Charged side chains are comfortable in water, so a binder that covers them has to offer something in exchange. That is the problem posed by this site on the pentraxin (PTX) domain of a Xenopus laevis pentraxin fusion protein, where loops rich in aspartate border strands bearing aromatic, aliphatic and charged groups.

Target sequence: TNKSFMFPKESDINHVKLLPEKAMSLKAFTLCMKVLLNVPENRETILFSYRTMFYDELNLWIERDGRIGLYMSGDGIIFPRMKFKSEWNHLCLTWESKYGRTEFWLNGRRSATKVYHQKNTVRSGGIVLLGQDQDSYGGDFDKTQSFVGQIKDLKMWNKVLPLRSLKSLFKGREIGNGNIFDWSSLSYSMIGNVAEV

Starting minibinder, 88 residues: MKENLDFDNEEERKALKKVLKKFEDAEIEGEDGKKVKVSPKAVKRKGNRYIIEVELDGNLIEFSIPAQLEPLEYLILKKIRRAILKLQ

Structure prediction before any mutation:
């Protein structure tokens, strides 16, 4: 469908809870989504929050200076600045455990490759939210970093997609369904003033 | 460290002070392997959140955390680690 989640304003309530199709016990992943940002420049903005009882297990955000931050298991890295468009942006994050190879992609362009969390895992038992960062397990939101705008076409695989597949995805071609999340079959709950548009 | 605090009870105050003291002489390693010196400078409570100001190698940074007794140390450390990433 062409529908998206609309987060109409800064809020410490509005979010979407996602239910993964497979347990988030991962040694690799590819996470992709399209976002239409409606936030001022120089504003911290959450993109994806997966938190267990213990850690921010997979947390992706836009830093105040426009750089992309990533936190996994309570430790983090930051990618060089990339320019977001004033229209829809298509982003992907890839990570694999064996070598720690971690890459962020925006609109078909790859950022730096980083070595991060080598020989580690993403652990199951957490809560996945869009729209809010989780300062506690499933809660304690800070409106000043909440997502404002629209999100669509969220997909997640428990592997690093081959480069050819990833490039095809950025060109708008069909490459198959995500096996952790796929937009076409997404299980979700909307909380607060969030709309499908 | 300055405190403009409207605490509900003394146990809360003591717990927060004890945790912040752990960071007073701390050095925390950043992504690049370099250590950043941490010095808490101020704390206040605003509603259900603590507002904390720290100095990170001479840079004044402010963040908020939920006003709860546990897990204070983890949350403060998380926010400091995120702030250190900004300096890189």
């Amino acid at each position: 469908t062409n529908k998206s989640f609309m987060f109409p304003k800064e809020s410490d309530i509005n979010h979407v809870k996602l239910l993964p199709e497979k347990a988030m016990s991962l040694k690799a992943f590819t996470l992709c989504m399209k976002v239409l940002l409606n936030v001022p420049e120089n504003r911290e903005t959450i993109l994806f929050s997966y938190r267990t009882m213990f850690y921010d297990e997979l947390n992706l955000w836009i830093e105040r200076d426009g750089r992309i931050g990533l936190y996994m298991s309570g430790d983090g890295i930051i990618f060089p600045r990339m320019k977001f468009k004033s229209e829809w942006n298509h982003l992907c994050l890839t990570w694999e455990s064996k070598y720690g190879r971690t890459e962020f992609w925006l609109n078909g362009r790859r950022s730096a490759t980083k070595v991060y969390h080598q020989k580690n895992t993403v652990r199951s038992g957490g809560i996945v939210l869009l729209g809010q960062d989780q300062d506690s397990y499933g809660g304690d939101f800070d409106k000043t970093q909440s997502f404002v705008g629209q999100i669509k076409d969220l997909k997640m695989w428990n592997k690093v997609l081959p480069l050819r597949s990833l490039k095809s995805l950025f060109k708008g071609r069909e490459i198959g369904n995500g096996n952790i999340f796929d937009w076409s079959s997404l299980s979700y709950s909307m909380i607060g003033n969030v709309a499908e548009v | 460290m300055k405190e403009n605090l409207d605490f509900d009870n003394e146990e809360e105050r003591k717990a927060l002070k004890k945790v912040l003291k752990k960071f007073e002489d701390a050095e925390i390693e950043g992504e690049d392997g370099k250590k950043v010196k941490v010095s808490p400078k101020a704390v206040k409570r605003k509603g259900n959140r603590y507002i904390i100001e720290v100095e990170l190698d001479g840079n004044l940074i402010e963040f908020s955390i939920p006003a709860q007794l546990e897990p204070l140390e983890y949350l403060i450390l998380k926010k400091i680690r995120r702030a250190i990433l900004k300096l890189q």

All structures and binding outcomes here are computed, not measured. The binder starts out meeting the target mainly through its second helix, and each variant is made from the best design so far, called the template.

## Variant 1: positions 64 and 75

If built, would the Ser64→His, Leu75→His variant bind better than the template?

Prediction: Probably not; it would fall short.

In the template, Ser64 on strand 4 hydrogen-bonds to target Asp142, while Leu75 on helix 2 rests against target Asp135. The histidine rings may fit these spots poorly, but the variant has no reliable bound structure to show how.

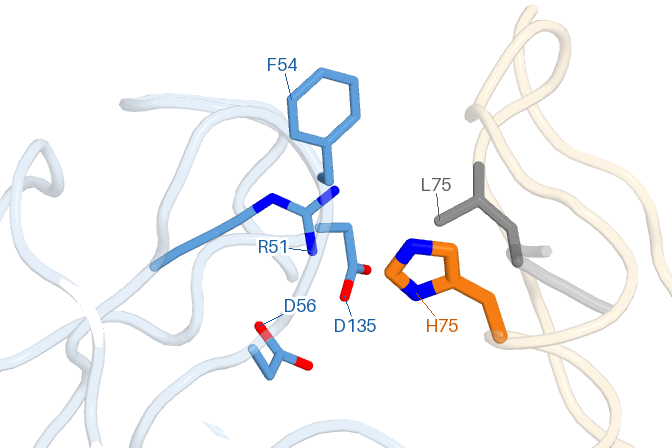
Leu75→His, with the old side chain gray, the new one orange, and target Arg51, Phe54, Asp56 and Asp135 blue. Dashes in these pictures mark polar contacts in a single prediction; some don't hold up in repeat predictions, and the text doesn't count them.

## Variant 2: positions 81 and 88

Do Arg81→Lys and Gln88→Glu improve affinity?

Prediction: No, affinity drops.

Arg81 on helix 2 hydrogen-bonds to the backbone of target Gly74, and the terminal Gln88 only grazes target Arg67 and Ile78. Lysine keeps the charge but has less reach, which might matter. With the variant's placement uncertain, neither mutation can be singled out.

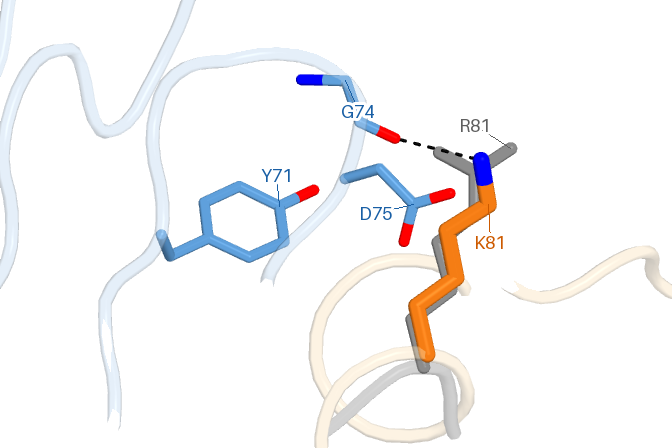
Arg81→Lys beside target Tyr71, Gly74 and Asp75.

## Variant 3: positions 31 and 85

Which way does binding move with Glu31→Leu and Leu85→His?

Prediction: Sharply upward.

Glu31, in a binder loop, touched target Ile77 and paired with target Lys114. Leucine gives up that salt bridge and settles against target Trp61, Gly76, Ile77 and Ile78, much of which Leu85 used to cover from helix 2. His85 instead contacts target Ile78 and hydrogen-bonds to target Arg67, which also gains a salt bridge from binder Asp32.

The pair plausibly divides the work, with leucine on the nonpolar patch and histidine at its polar edge. Both mutations enter the template.

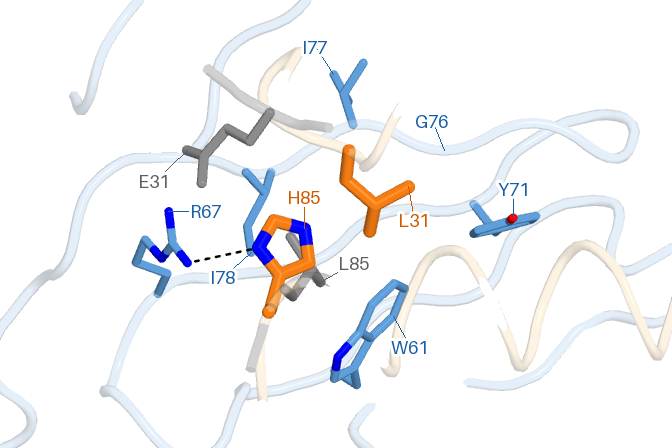
Glu31→Leu and Leu85→His near target Trp61, Arg67, Ile77 and Ile78, with the old binder overlaid on the new pose.

## Variant 4: position 74

Is binding lost with Tyr74→Phe?

Prediction: Yes, it declines steeply.

From helix 2, Tyr74 lies against target Tyr55, Asp56, Tyr71 and Gly74, hydrogen-bonding to both the side chain and backbone of that aspartate. Phenylalanine lacks only the hydroxyl, yet no convincing complex forms in the model. This suggests that the hydroxyl's bonds anchor the helix.

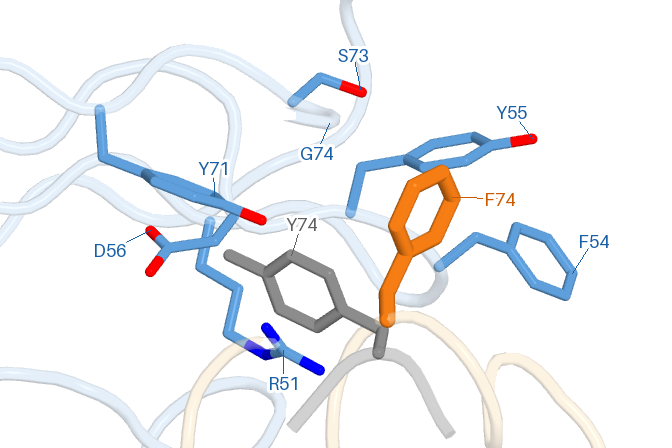
Tyr74→Phe among target Tyr55, Asp56, Tyr71 and Gly74.

## Variant 5: position 88

True or false: Gln88→Glu alone would favor binding over the template.

Prediction: True.

Gln88 in this template hydrogen-bonds to target Arg67, whereas glutamate finds no lasting partner. Elsewhere, binder Arg49 gains a hydrogen bond to the backbone of target Phe141, and binder Ser64 gains one to target Asp142. The local contacts do not explain the improvement. Glu88 is carried forward.

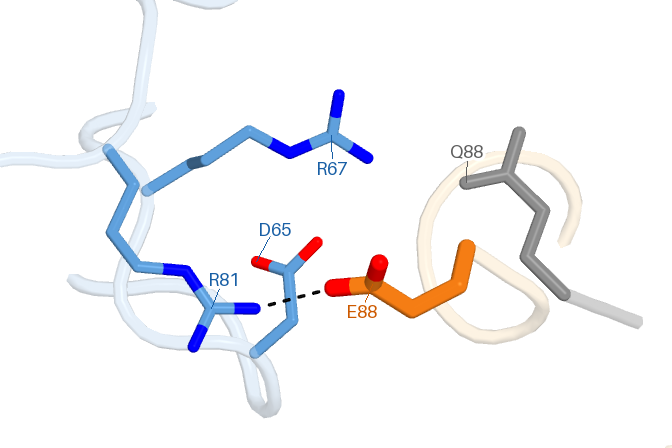
Gln88→Glu with the target's Asp65, Arg67 and Arg81.

## Variant 6: position 66

Would a Pro66→Asn variant beat the template at binding?

Prediction: Probably not; it would fall far short.

Pro66 on strand 4 sits against target Asp135 and Asp140; asparagine keeps only the latter contact. Binder Arg49 switches its salt bridge from target Asp135 to Asp140, and both hydrogen bonds just gained disappear. Proline's rigid ring may hold this region in register with the acidic loop.

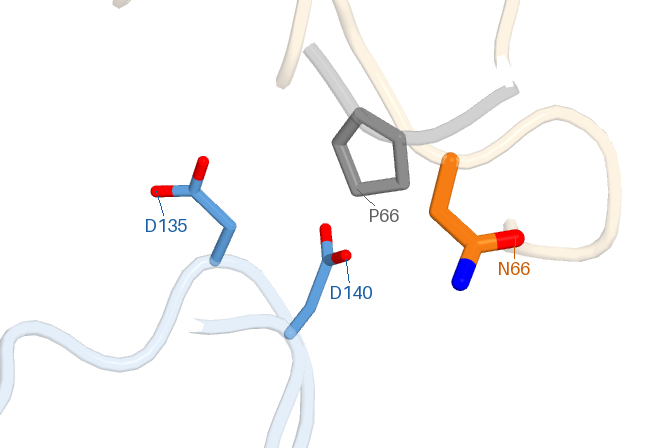
Pro66→Asn next to target Asp135 and Asp140.

## Variant 7: positions 78 and 85

Does affinity improve with Lys78→His and His85→Lys?

Prediction: No, it drops a long way.

Lys78, on helix 2, forms salt bridges with target Asp56 and Asp133 and leans on target Tyr71. Histidine, shorter and mostly neutral, is unlikely to replace those bridges. Lys85 meanwhile removes the ring that touched target Ile78. Either could contribute, and the variant finds no dependable docking position.

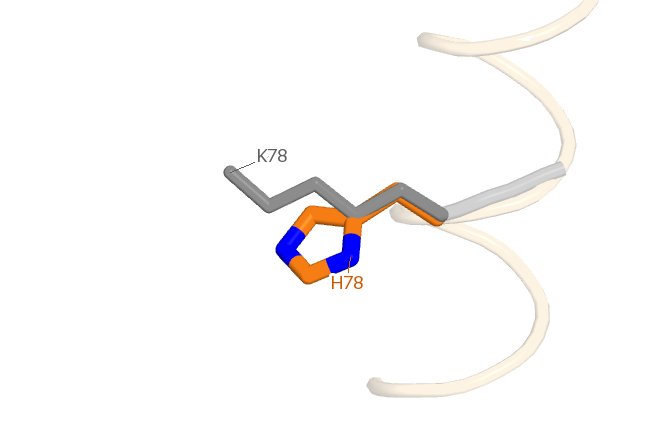
Lys78→His, with the old binder overlaid on the new pose and no target residue near enough to draw.

## Variant 8: positions 31 and 85

In which direction do Leu31→Lys and His85→Leu shift binding?

Prediction: Strongly downward.

Lysine brings a charge to the position covering target Trp61, Gly76, Ile77 and Ile78, where shedding water would probably be costly. Restoring the original leucine in place of His85, beside target Ile78, does not rescue the pair. How this variant would sit remains unresolved.

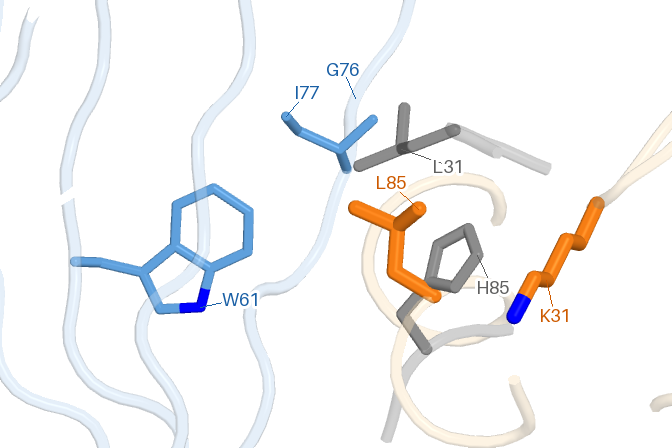
Leu31→Lys and His85→Leu near target Trp61, Gly76 and Ile77, with the old binder overlaid on the new pose.

## Variant 9: positions 81 and 88

Is any binding lost with Arg81→Lys and Glu88→Lys?

Prediction: Yes, binding declines.

Lys81 preserves the salt bridge that Arg81 now makes with target Asp75, and neither residue at binder position 88 holds a steady contact. The mutated sites thus offer no direct explanation. Farther away, some contacts appear, but the binder loses its hydrogen bonds to target Phe141 and Asp142.

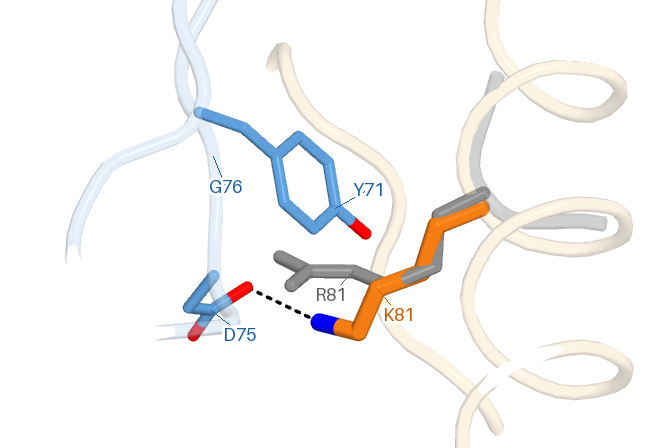
Arg81→Lys alongside target Tyr71, Asp75 and Gly76.

## Variant 10: positions 78 and 82

True or false: Lys78→Arg with Arg82→Leu would favor binding.

Prediction: False; it would heavily disfavor binding.

Arg82 on helix 2 lies against target Trp61 and pairs with target Glu44, Glu63 and Asp133. Leucine cannot make those salt bridges, while a bulkier arginine may not fit Lys78's place by target Asp56 and Asp133. The missing charge is a likely cause, though the mutations come together and yield no trustworthy complex.

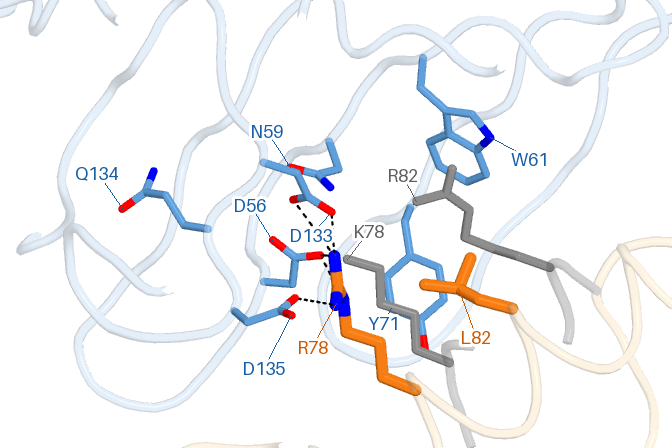
Lys78→Arg and Arg82→Leu facing target Asp56, Trp61, Tyr71 and Asp133.

## Variant 11: position 75

Built on its own, would Leu75→His outbind the template?

Prediction: Probably not; it would bind less well.

Histidine trades leucine's contact with target Asp135 for a hydrogen bond to the backbone of target Phe54. Binder Tyr74 loses its bond to the backbone of target Asp56, and the bonds to target Phe141 and Asp142 also go. The new polar contact seems to come at the expense of established ones.

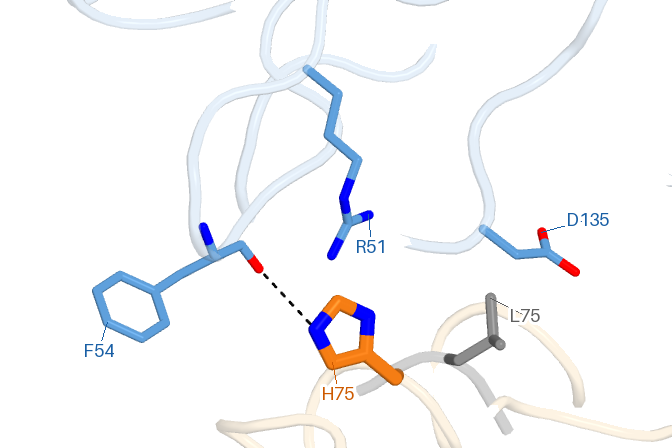
Leu75→His near target Arg51, Phe54 and Asp135.

## Variant 12: positions 68 and 86

Do Gln68→Lys and Lys86→His raise affinity?

Prediction: Yes, affinity improves.

Gln68, in a binder loop, had no consistent partner; lysine forms a salt bridge with target Asp140. On helix 2, His86 replaces Lys86's salt bridge to target Glu44 with hydrogen bonds to target Glu44 and Glu63, still touching target Arg64. A mostly neutral ring may be a more comfortable neighbor for that arginine. The contributions cannot be separated, and both mutations join the template.

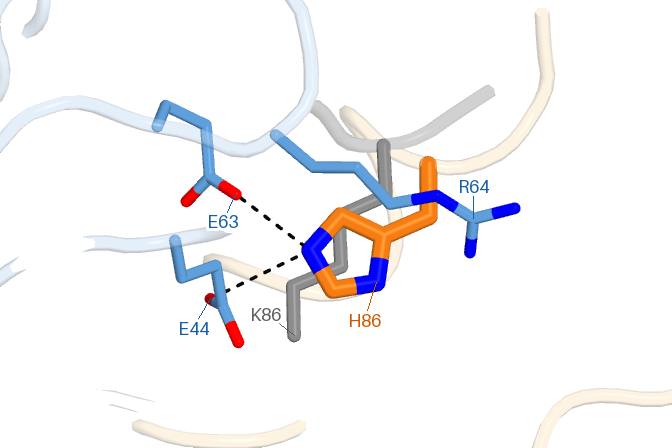
Lys86→His among target Glu44, Glu63 and Arg64.

## Variant 13: positions 31 and 68

Where does binding go with Leu31→Gln and Lys68→Ser?

Prediction: Steeply downward.

Leu31 covers the nonpolar patch around target Trp61 and shares a backbone-to-backbone hydrogen bond with target Ile78. Glutamine would put a polar amide there, and serine cannot keep Lys68's salt bridge to target Asp140. Both may hurt, but the modelled arrangement is too uncertain to tell.

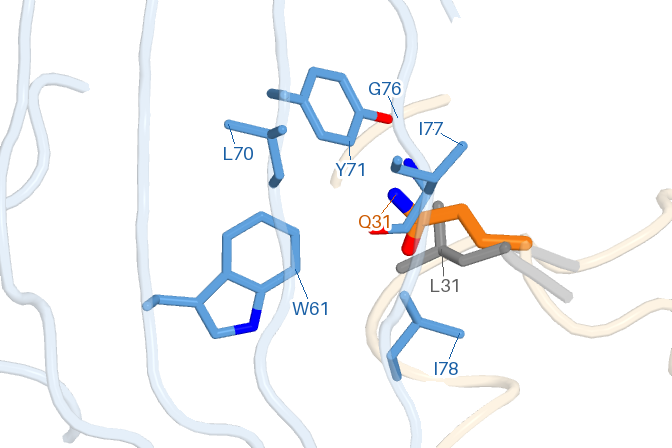
Leu31→Gln by target Trp61, Gly76, Ile77 and Ile78.

## Variant 14: positions 31 and 85

Does binding suffer with Leu31→Val and His85→Gln?

Prediction: Yes, it weakens.

Valine still touches target Gly76, Ile77 and Ile78, but loses leucine's contact with target Trp61 and the backbone hydrogen bond. Gln85 hydrogen-bonds to target Glu63 instead of Arg67, and binder Asp32 loses its salt bridge to that arginine. Reach may matter at binder position 31 as well as nonpolar character, although the second mutation clouds this reading.

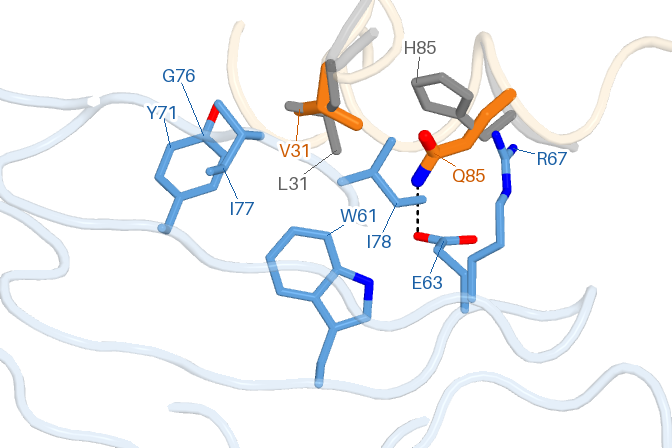
Leu31→Val and His85→Gln with target Trp61, Glu63, Arg67 and Ile78.

## Variant 15: positions 85 and 86

True or false: His85→Tyr and His86→Tyr would favor binding.

Prediction: False; they would strongly disfavor it.

Tyr85 touches target Glu63, Arg67 and Ile78 but lacks histidine's hydrogen bond to the arginine. Tyr86 bonds to target Glu63 and the backbone of target Arg64, abandoning target Glu44. Binder Lys79 and Arg82 also lose their salt bridges to target Asp135 and Asp133, respectively, suggesting that the larger rings unsettle the helix.

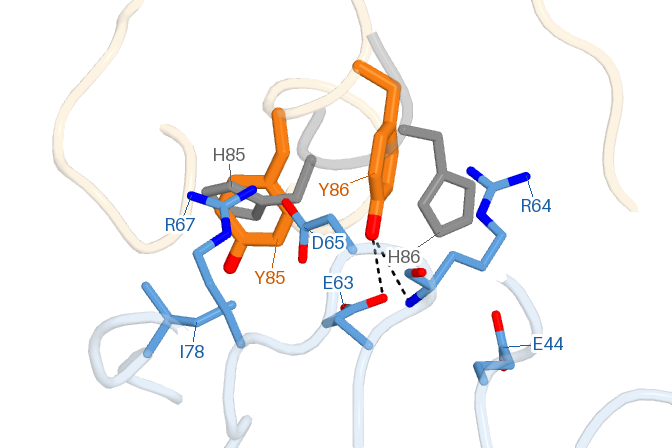
His85→Tyr and His86→Tyr near target Glu44, Glu63, Arg64 and Arg67.

## What the target wants

Variant 12 is the best design, predicted to bind far better than the start. It carries Glu31→Leu, Gln68→Lys, Leu85→His, Lys86→His and Gln88→Glu.

Final sequence: MKENLDFDNEEERKALKKVLKKFEDAEIEGLDGKKVKVSPKAVKRKGNRYIIEVELDGNLIEFSIPAKLEPLEYLILKKIRRAIHHLE

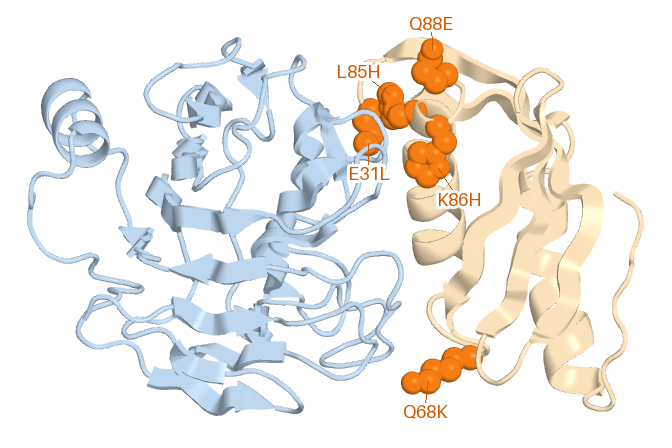
The final complex, with the target pale blue, the binder pale orange, and side chains that differ from the start as orange spheres.

The predictions favor a binder helix that meets the target's acids with positive charge from Lys78, Lys79, Arg81 and Arg82, supported from outside the helix by Arg49 and Lys68. They favor leucine at binder position 31, covering the patch from target Trp61 to Ile78, and compact, hydrogen-bonding histidines at 85 and 86, where the target's charges are mixed. These preferences rest on contacts and paired mutations.

Single mutations give firmer predicted support to the binder's Tyr74 with its hydroxyl, the rigid Pro66, the nonpolar Leu75 and, for unclear reasons, Glu88. The modelled results argue against polar or shorter side chains at 31, removing the charges at 78 and 82, and a pair of bulky rings at 85 and 86.